Mutating a minibinder against a bacterial bAvd-like protein

The target is a bacterial bAvd-like domain-containing protein.

Target sequence: MNNDFTQNLPIVQRIYGFYKTFHSYLGKFPKSEKYTLGQTIESNTLKMLEEILLVGNSSIDPSLKKDKLILASSKLDLIKLLIRLSYDIKAIDQKGYIALEEMLQEIGKMLGGWIRSIKV

Starting binder, 91 residues: QQSSRTAIYRRILSGGEDVSIGTLARKWLRTLKKLLRRLQKLLKKAKDPELRELIIAFIKPVKERIEEVKEDIKDSGDDDDEEEEEEEEEQ

Predicted starting complex, target first:
């Protein structure tokens, strides 16, 4: 029984929360950082979401599913780095950094568990 | 110091190209519209009501972001010669 919708729904909910919270801080970025650093964070967040939705919306070979989830995990790692960079350059404050990092760590825990559950 | 770090990040993230903020914002707008279209395609294929509701919930903030980027482009005045074109090259 393949029930990928049950597995991806919690991850998608967490990405939605991260995206909305990040959006509230993005509005405060200086315009130059908004269109470089902020744009890259947002783009990778939405691309990660799409990859997760595609895995959950199709019956695909477990090896291909695992590969796509690993790609999503790579985008998550980049997003974590860029959120730390946003804090380092003062585009977000410490409160924002902590909140966003906690959300990303939770997404990573779920994604890592999903990847590990796939036998190839 | 902060301005210098921002210039460095801009160069790295743009791939070393010397591009305007308006150009980056328009590229971002195109990316957001493309991702919105892909979400809408996924919604049309989704049959599970819970998945459909979640995709719909995500579409809303993406649409809001699109409008915000449009306003940023307009407010920047970085539309090339849009305002001057309308006054002098209107035909």
């Amino acid at each position: 029984m393949n029930n990928d919708f049950t597995q991806n729904l919690p991850i998608v909910q967490r990405i939605y929360g991260f995206y909305k919270t990040f959006h509230s801080y993005l509005g405060k970025f200086p315009k130059s950082e908004k269109y470089t650093l902020g744009q890259t964070i947002e783009s990778n967040t939405l691309k990660m979401l799409e990859e997760i939705l595609l895995v959950g919306n199709s019956s695909i070979d477990p090896s291909l599913k695992k590969d796509k989830l690993i790609l999503a995990s790579s985008k998550l790692d980049l997003i974590k780095l860029l959120i730390r960079l946003s804090y380092d350059i003062k585009a977000i404050d410490q409160k924002g950094y902590i909140a966003l990092e906690e959300m990303l760590q939770e997404i990573g825990k779920m994604l890592g568990g999903w990847i590990r559950s796939i036998k190839v | 110091q902060q301005s210098s770090r921002t210039a460095i990040y801009r160069r790295i993230l743009s791939g070393g190209e010397d591009v305007s903020i308006g150009t980056l914002a328009r590229k971002w707008l195109r990316t957001l519209k493309k991702l919105l279209r892909r979400l809408q395609k996924l919604l049309k294929k989704a049959k599970d009501p819970e998945l459909r509701e979640l995709i719909i919930a995500f579409i809303k903030p993406v649409k809001e972001r699109i409008e915000e980027v449009k306003e940023d482009i307009k407010d920047s005045g970085d539309d090339d010669d849009e305002e001057e074109e309308e006054e002098e090259e209107e035909q």

All structures and outcomes here are computed rather than measured, so real binding may differ.

1. Trp28→Arg + Ala46→Asp + Asp48→Trp + Glu50→Gln. The binder's Trp28, on helix 2, lies against target Tyr35 and its neighbours and hydrogen-bonds to Glu42. Loop residues Ala46 and Asp48 graze target Asn57 and touch Phe5, respectively, while Glu50 on helix 3 meets Leu9. This variant is predicted to bind worse than the start. It cannot be placed reliably on the target, so the contacts offer no explanation.

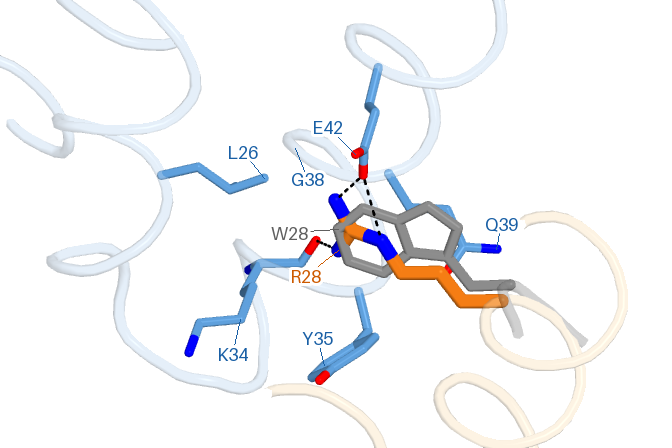
Trp28→Arg near target Tyr35, Gln39 and Glu42, with the old side chain gray, the new one orange and target residues blue. Each close-up shows one of several predicted models, with close polar atoms joined by dashes; the text follows the consensus of the predictions, so the two can differ.

2. Leu35→Phe. Leu35, on binder helix 2, rests on target Leu46. With this mutation, predicted affinity rises. The ring keeps Leu46 and also reaches target Glu50, probably covering more of this partly hydrophobic surface. This becomes the best design so far.

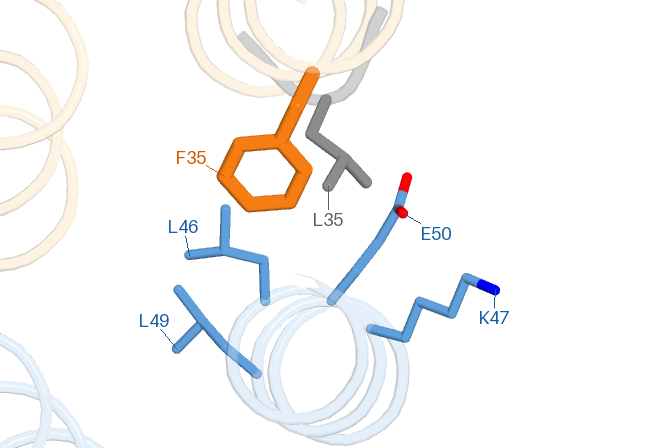
Leu35→Phe beside target Leu46, Lys47, Leu49 and Glu50.

3. Leu32→Phe + Phe35→Ala. On helix 2, Leu32 only brushes target Glu42 and Leu46, while Phe35 covers Leu46 and Glu50. The variant looks like a far weaker binder in the prediction. Phe32 settles against Glu42 and Leu46, but Ala35 hardly reaches Leu46. A ring one turn away apparently cannot replace the one removed, though the two effects are not separated.

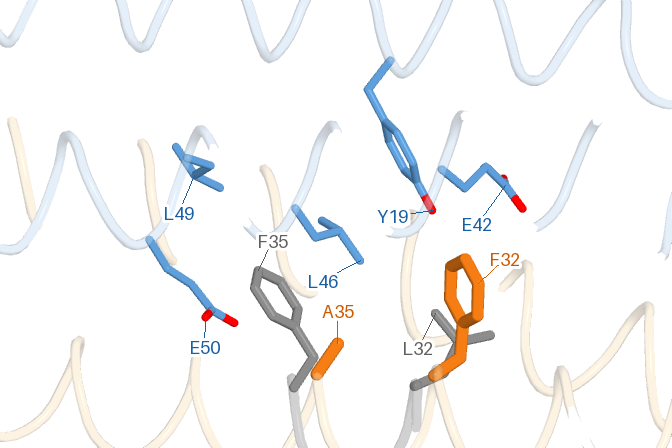
Leu32→Phe + Phe35→Ala near target Glu42, Leu46 and Glu50.

4. Leu39→Val + Glu50→Leu. Leu39 on helix 2 skims target Leu53, and the binder's Glu50 touches target Leu9. The target is expected to associate about as readily with this variant. Val39 has no lasting contact and Leu50 still meets Leu9. Either both changes matter little or they cancel, and neither is kept.

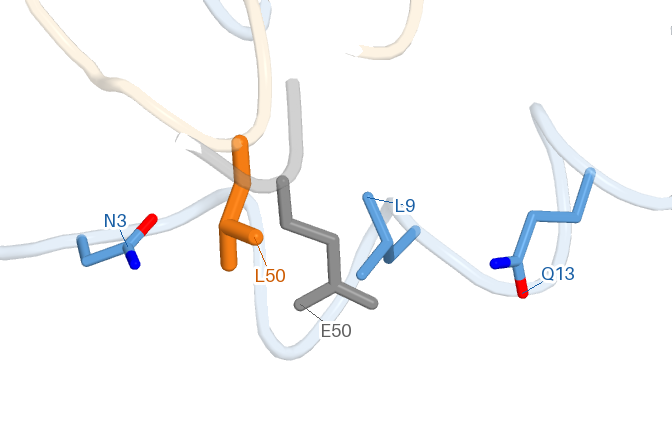
Glu50→Leu beside target Asn3, Leu9 and Gln13.

5. Arg38→His + Ala46→Tyr + Leu51→Trp + Ala57→Arg. Arg38 on helix 2 forms a salt bridge with target Glu50, and Ala46 grazes Asn57. On helix 3, Leu51 contacts target Phe5, Leu9 and Asn57, and Ala57 contacts Tyr16. Modelled binding is worse. His38 loses the salt bridge, Tyr46 hydrogen-bonds to Asn57, and Arg57 stays on Tyr16. Trp51 keeps Phe5 but trades Leu9 and Asn57 for Asn8, Leu53 and Gly56. The lost charge pair or the bulky tryptophan could be responsible.

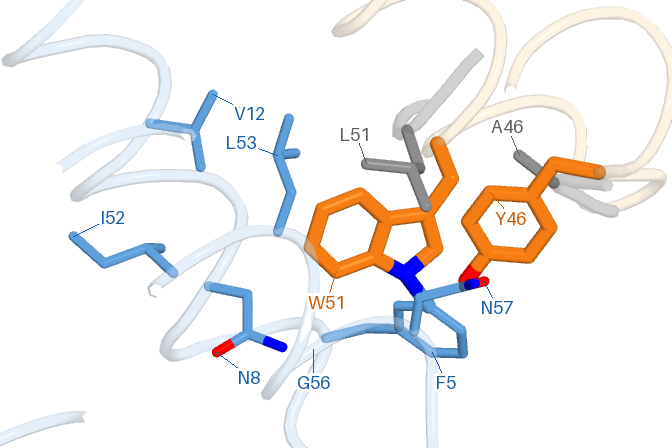
Leu51→Trp + Ala46→Tyr near target Phe5, Asn8, Leu53 and Asn57.

6. Phe58→Leu. Phe58, on binder helix 3, nestles among target Ile15, Tyr16, Tyr19 and Leu49. Computed affinity falls sharply. Leu58 no longer reaches Ile15, and binder Leu51 loses target Leu9. Leucine is hydrophobic too, but it probably lacks the reach and flat face that suit this tyrosine-lined pocket.

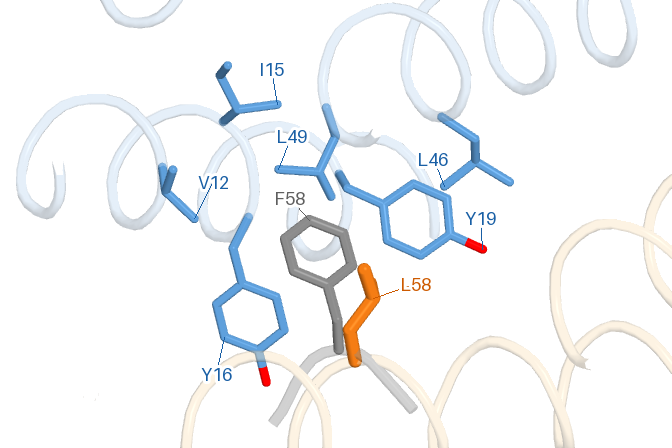
Phe58→Leu among target Ile15, Tyr16, Tyr19 and Leu49.

7. Leu24→Phe. Leu24, early in helix 2, leans on target Tyr35. The model makes this a poorer binder than the best design so far. Phe24 contacts Thr36 instead, which suggests that the larger side chain cannot sit where leucine does.

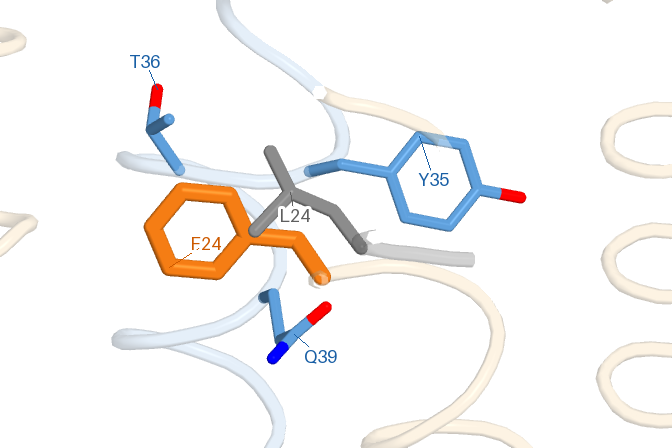
Leu24→Phe near target Tyr35, Thr36 and Gln39.

8. Leu32→Trp + Val69→Tyr. Leu32 lightly touches target Glu42 and Leu46, and Val69 on helix 3 sits against Tyr35. The target is predicted to take up this variant about as readily as the best design so far. Trp32 spreads over Glu42, Ser43 and Leu46, and Tyr69 adds a hydrogen bond to Gln39. However, binder Trp28 shifts and loses its bond to Glu42, so gains and losses may balance. Neither mutation is carried forward.

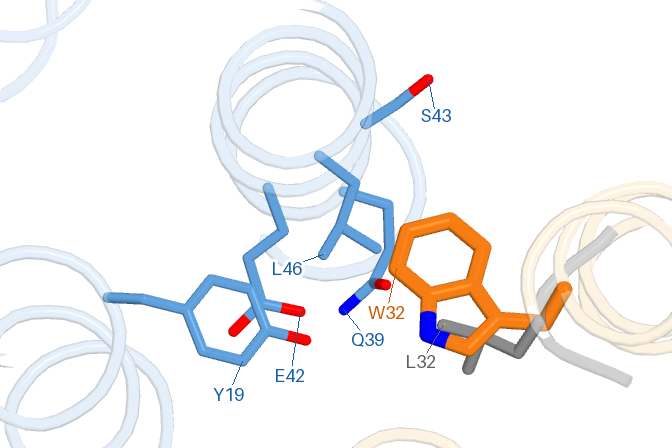
Leu32→Trp beside target Glu42, Ser43 and Leu46.

9. Glu50→Leu + Leu51→Ala + Val62→Ala + Val69→Ile. All sit on helix 3, where Glu50 meets target Leu9, Leu51 meets Phe5, Leu9 and Asn57, Val62 meets Tyr19, and Val69 meets Tyr35. The variant is expected to bind far worse. No trustworthy binding arrangement emerges. Trimming two hydrophobic side chains to alanine is a plausible cause, but contacts cannot confirm it.

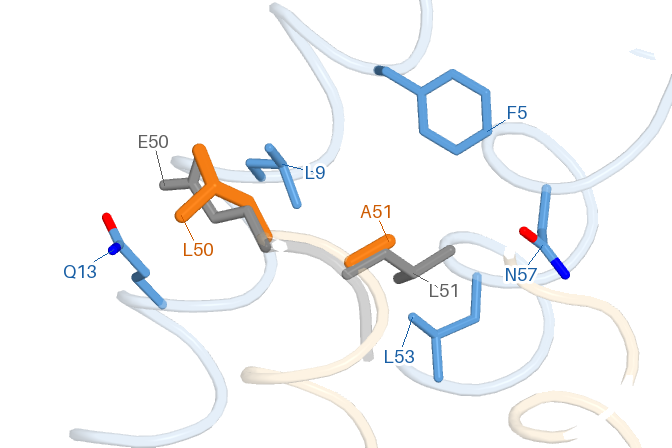
Leu51→Ala + Glu50→Leu near target Phe5, Leu9 and Asn57.

10. Trp28→Leu + Phe58→Trp. Trp28 lies along target Tyr35, Gln39, Glu42 and Ser43, hydrogen-bonding to Glu42, and Phe58 occupies the pocket by Tyr16 and Tyr19. Predicted affinity drops. Leu28 gives up Ser43 and the hydrogen bond. Trp58 keeps phenylalanine's partners, but binder Ala57 and Pro61 lose target Tyr16 and Tyr19, respectively. The larger ring may push its neighbours away, though it is not tested alone.

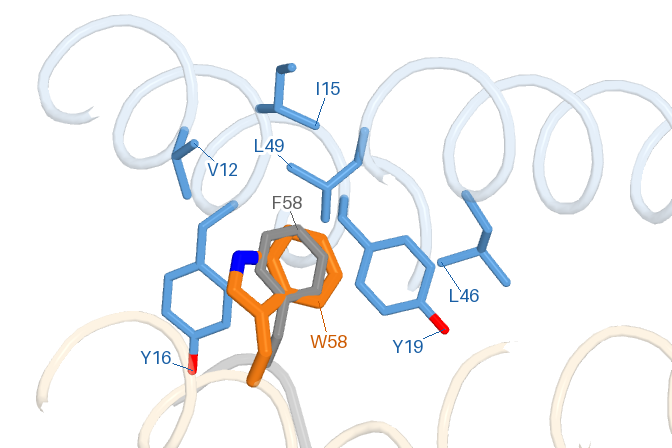
Phe58→Trp among target Ile15, Tyr16, Tyr19 and Leu49.

11. Phe35→Trp. The binder's Phe35 covers target Leu46 and Glu50. This variant looks like a weaker binder in the model. Trp35 adds Lys47, but binder Arg38 fits less closely against target Glu50, and binder Leu42 loses Leu53. Tryptophan seems to overshoot the best size and disturb the next turns of the helix.

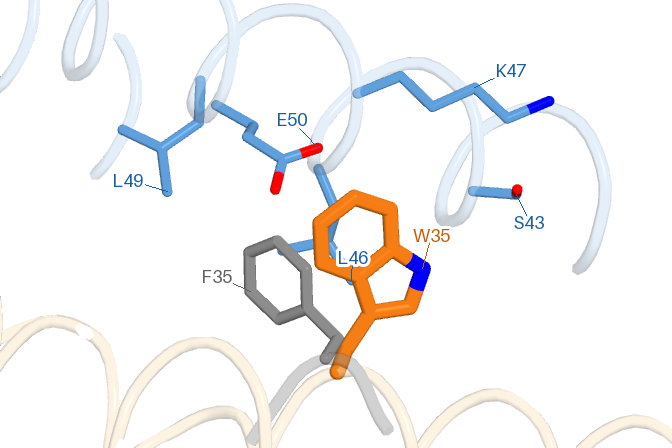
Phe35→Trp beside target Leu46, Lys47 and Glu50.

12. Val62→Ala. Val62, one turn past Phe58 on the binder, touches target Tyr19. The target is predicted to associate far less readily with this variant. Ala62 makes no stable contact, and binder Phe35 and Leu51 lose target Glu50 and Leu9, respectively. Valine likely helps seat the whole interface, and this mutation alone could account for variant 9.

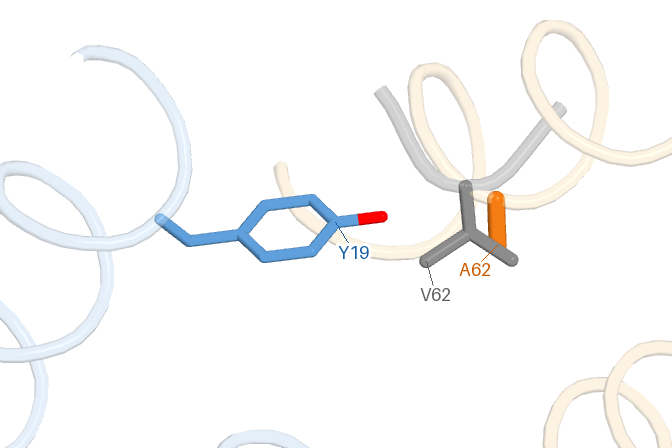
Val62→Ala beside target Tyr19.

13. Glu50→Arg + Val62→Ile. On the binder, Glu50 contacts target Leu9 and Val62 contacts Tyr19. The variant is predicted to bind better. Both new residues keep the same partners, so the contacts do not explain the gain. A snugger fit at 62 would agree with the alanine result, but the charge reversal at 50 may also contribute. Both mutations enter the best design so far.

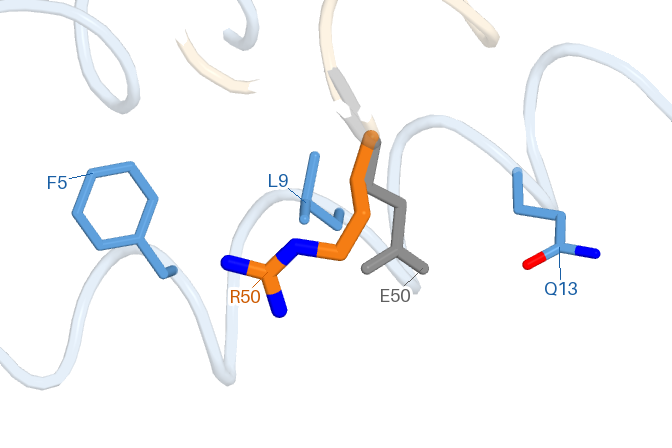
Glu50→Arg near target Phe5, Leu9 and Gln13.

14. Ile21→Val + Ala57→Asp. Ile21 on helix 2 touches target Lys31, and Ala57 rests on Tyr16. Modelled affinity falls. Val21 retains Lys31, whereas Asp57 is left at the fringe of Tyr16 and binder Leu51 loses Leu9. A carboxylate may sit poorly against the aromatic ring, although the smaller valine could share the blame.

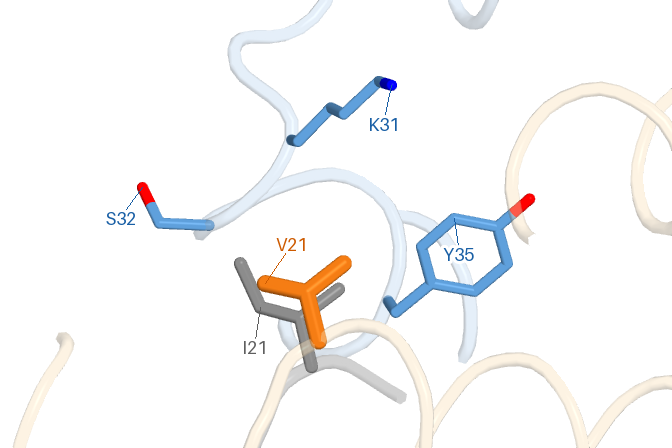
Ile21→Val near target Lys31, Ser32 and Tyr35.

15. Arg65→Lys + Asp72→Asn. On helix 3, Arg65 lies against target His23 and Leu26 and forms a salt bridge with Glu42, close to the like-charged Lys34. Asp72 pairs with Lys34 and hydrogen-bonds to Tyr35. The prediction makes this a far poorer binder, with no dependable placement on the target. Conservative as the swaps look, asparagine lacks the negative charge and lysine lacks arginine's broad hydrogen-bonding tip. Either loss might matter.

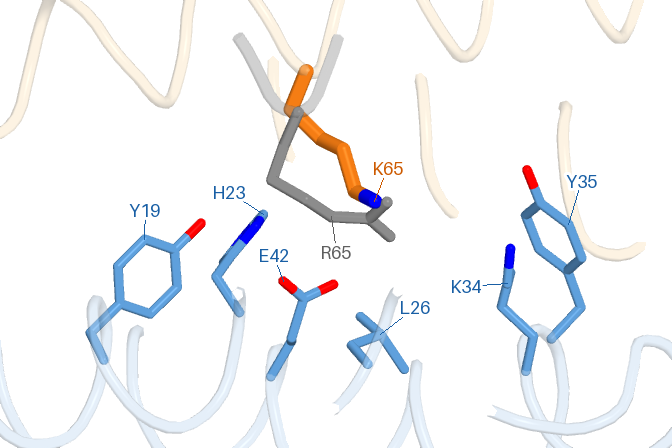
Arg65→Lys among target His23, Leu26, Lys34 and Glu42.

16. Trp28→Ala + Arg50→Glu + Glu53→Gln + Pro61→Leu. Trp28 spans target Tyr35, Gln39, Glu42 and Ser43. On helix 3, Arg50 touches target Leu9, Glu53 has no regular partner, and Pro61 meets Tyr19. The target is expected to associate more readily with this variant. Ala28 keeps only Tyr35, Glu50 stays on Leu9, and Gln53 remains off the interface. Leu61 reaches Tyr16, Tyr19 and Lys20, while binder Leu32 settles on Glu42 and Phe35 shifts toward Ser43 and Lys47. Replacing a mid-helix proline plausibly improves both the helix and its packing, but no mutation is isolated. All four are kept.

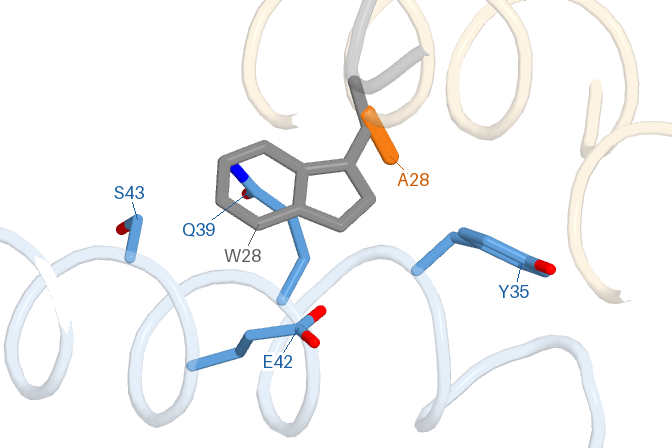
Trp28→Ala near target Tyr35, Gln39, Glu42 and Ser43.

17. Leu32→Glu + Arg38→Ala + Leu42→Ile + Leu61→Phe. The binder's Leu32 touches target Glu42, Arg38 pairs with Glu50, Leu42 covers Leu53 and Leu54, and Leu61 lies on Tyr16, Tyr19 and Lys20. Predicted binding is about the same. Glu32 hydrogen-bonds to Gln39 but sits near the like-charged Glu42, Ala38 forfeits the salt bridge, and Ile42 keeps its partners. Phe61 extends to His23, which binder Glu68 loses. These effects may offset each other, and none of the mutations is kept.

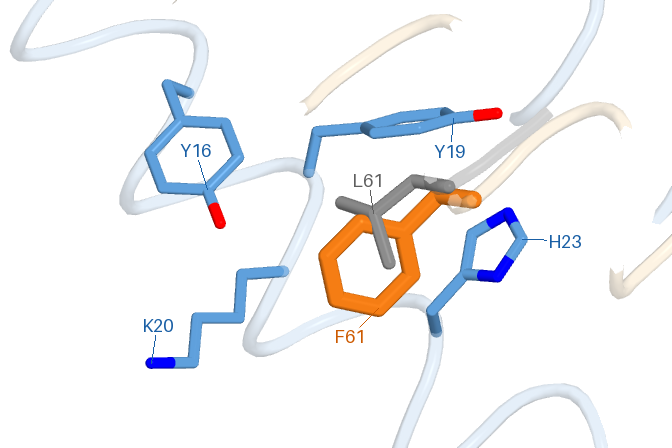
Leu61→Phe beside target Tyr16, Tyr19, Lys20 and His23.

The overall best is variant 16, which differs from the start by Trp28→Ala + Leu35→Phe + Glu53→Gln + Pro61→Leu + Val62→Ile. It is predicted to bind far better than the start, with a confidently modelled interface.

Final sequence: QQSSRTAIYRRILSGGEDVSIGTLARKALRTLKKFLRRLQKLLKKAKDPELRQLIIAFIKLIKERIEEVKEDIKDSGDDDDEEEEEEEEEQ

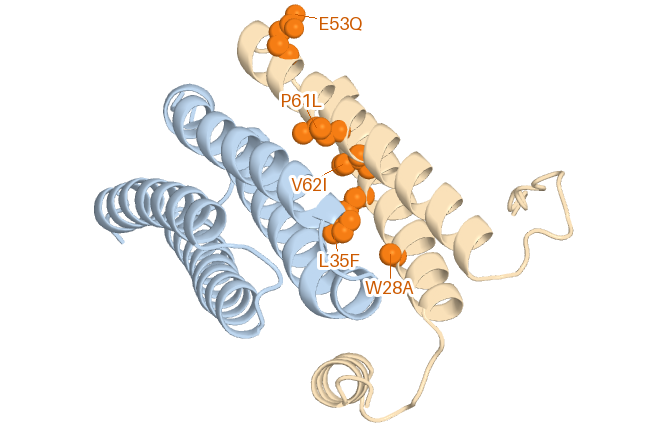
The final complex, with the target pale blue, the binder pale orange and side chains that differ from the start as orange spheres.

The predictions favor a well-fitted hydrophobic face on binder helices 2 and 3. The clearest preferences are phenylalanine at 58, among target Ile15, Tyr16, Tyr19 and Leu49, and phenylalanine at 35, over target Leu46. Position 62 needs a branched hydrophobic residue, valine or isoleucine, against target Tyr19, and leucine suits position 24. With less direct evidence, they favor leucine over proline at 61 and retaining Leu51 by target Phe5 and Leu9.

Among the charged residues, the predictions favor keeping binder Arg65 opposite target Glu42 and binder Asp72 opposite target Lys31 and Lys34, though these were only changed together. The binder's Arg38 salt bridge and large Trp28 appear dispensable in some combinations, and positions 32 and 50 look tolerant.

The changes to avoid are shrinking 58 or 62, enlarging 35 to tryptophan and putting phenylalanine at 24. Alanine at 35, tryptophan at 51 or 58, and aspartate at 57 are also suspect, although each came with other mutations.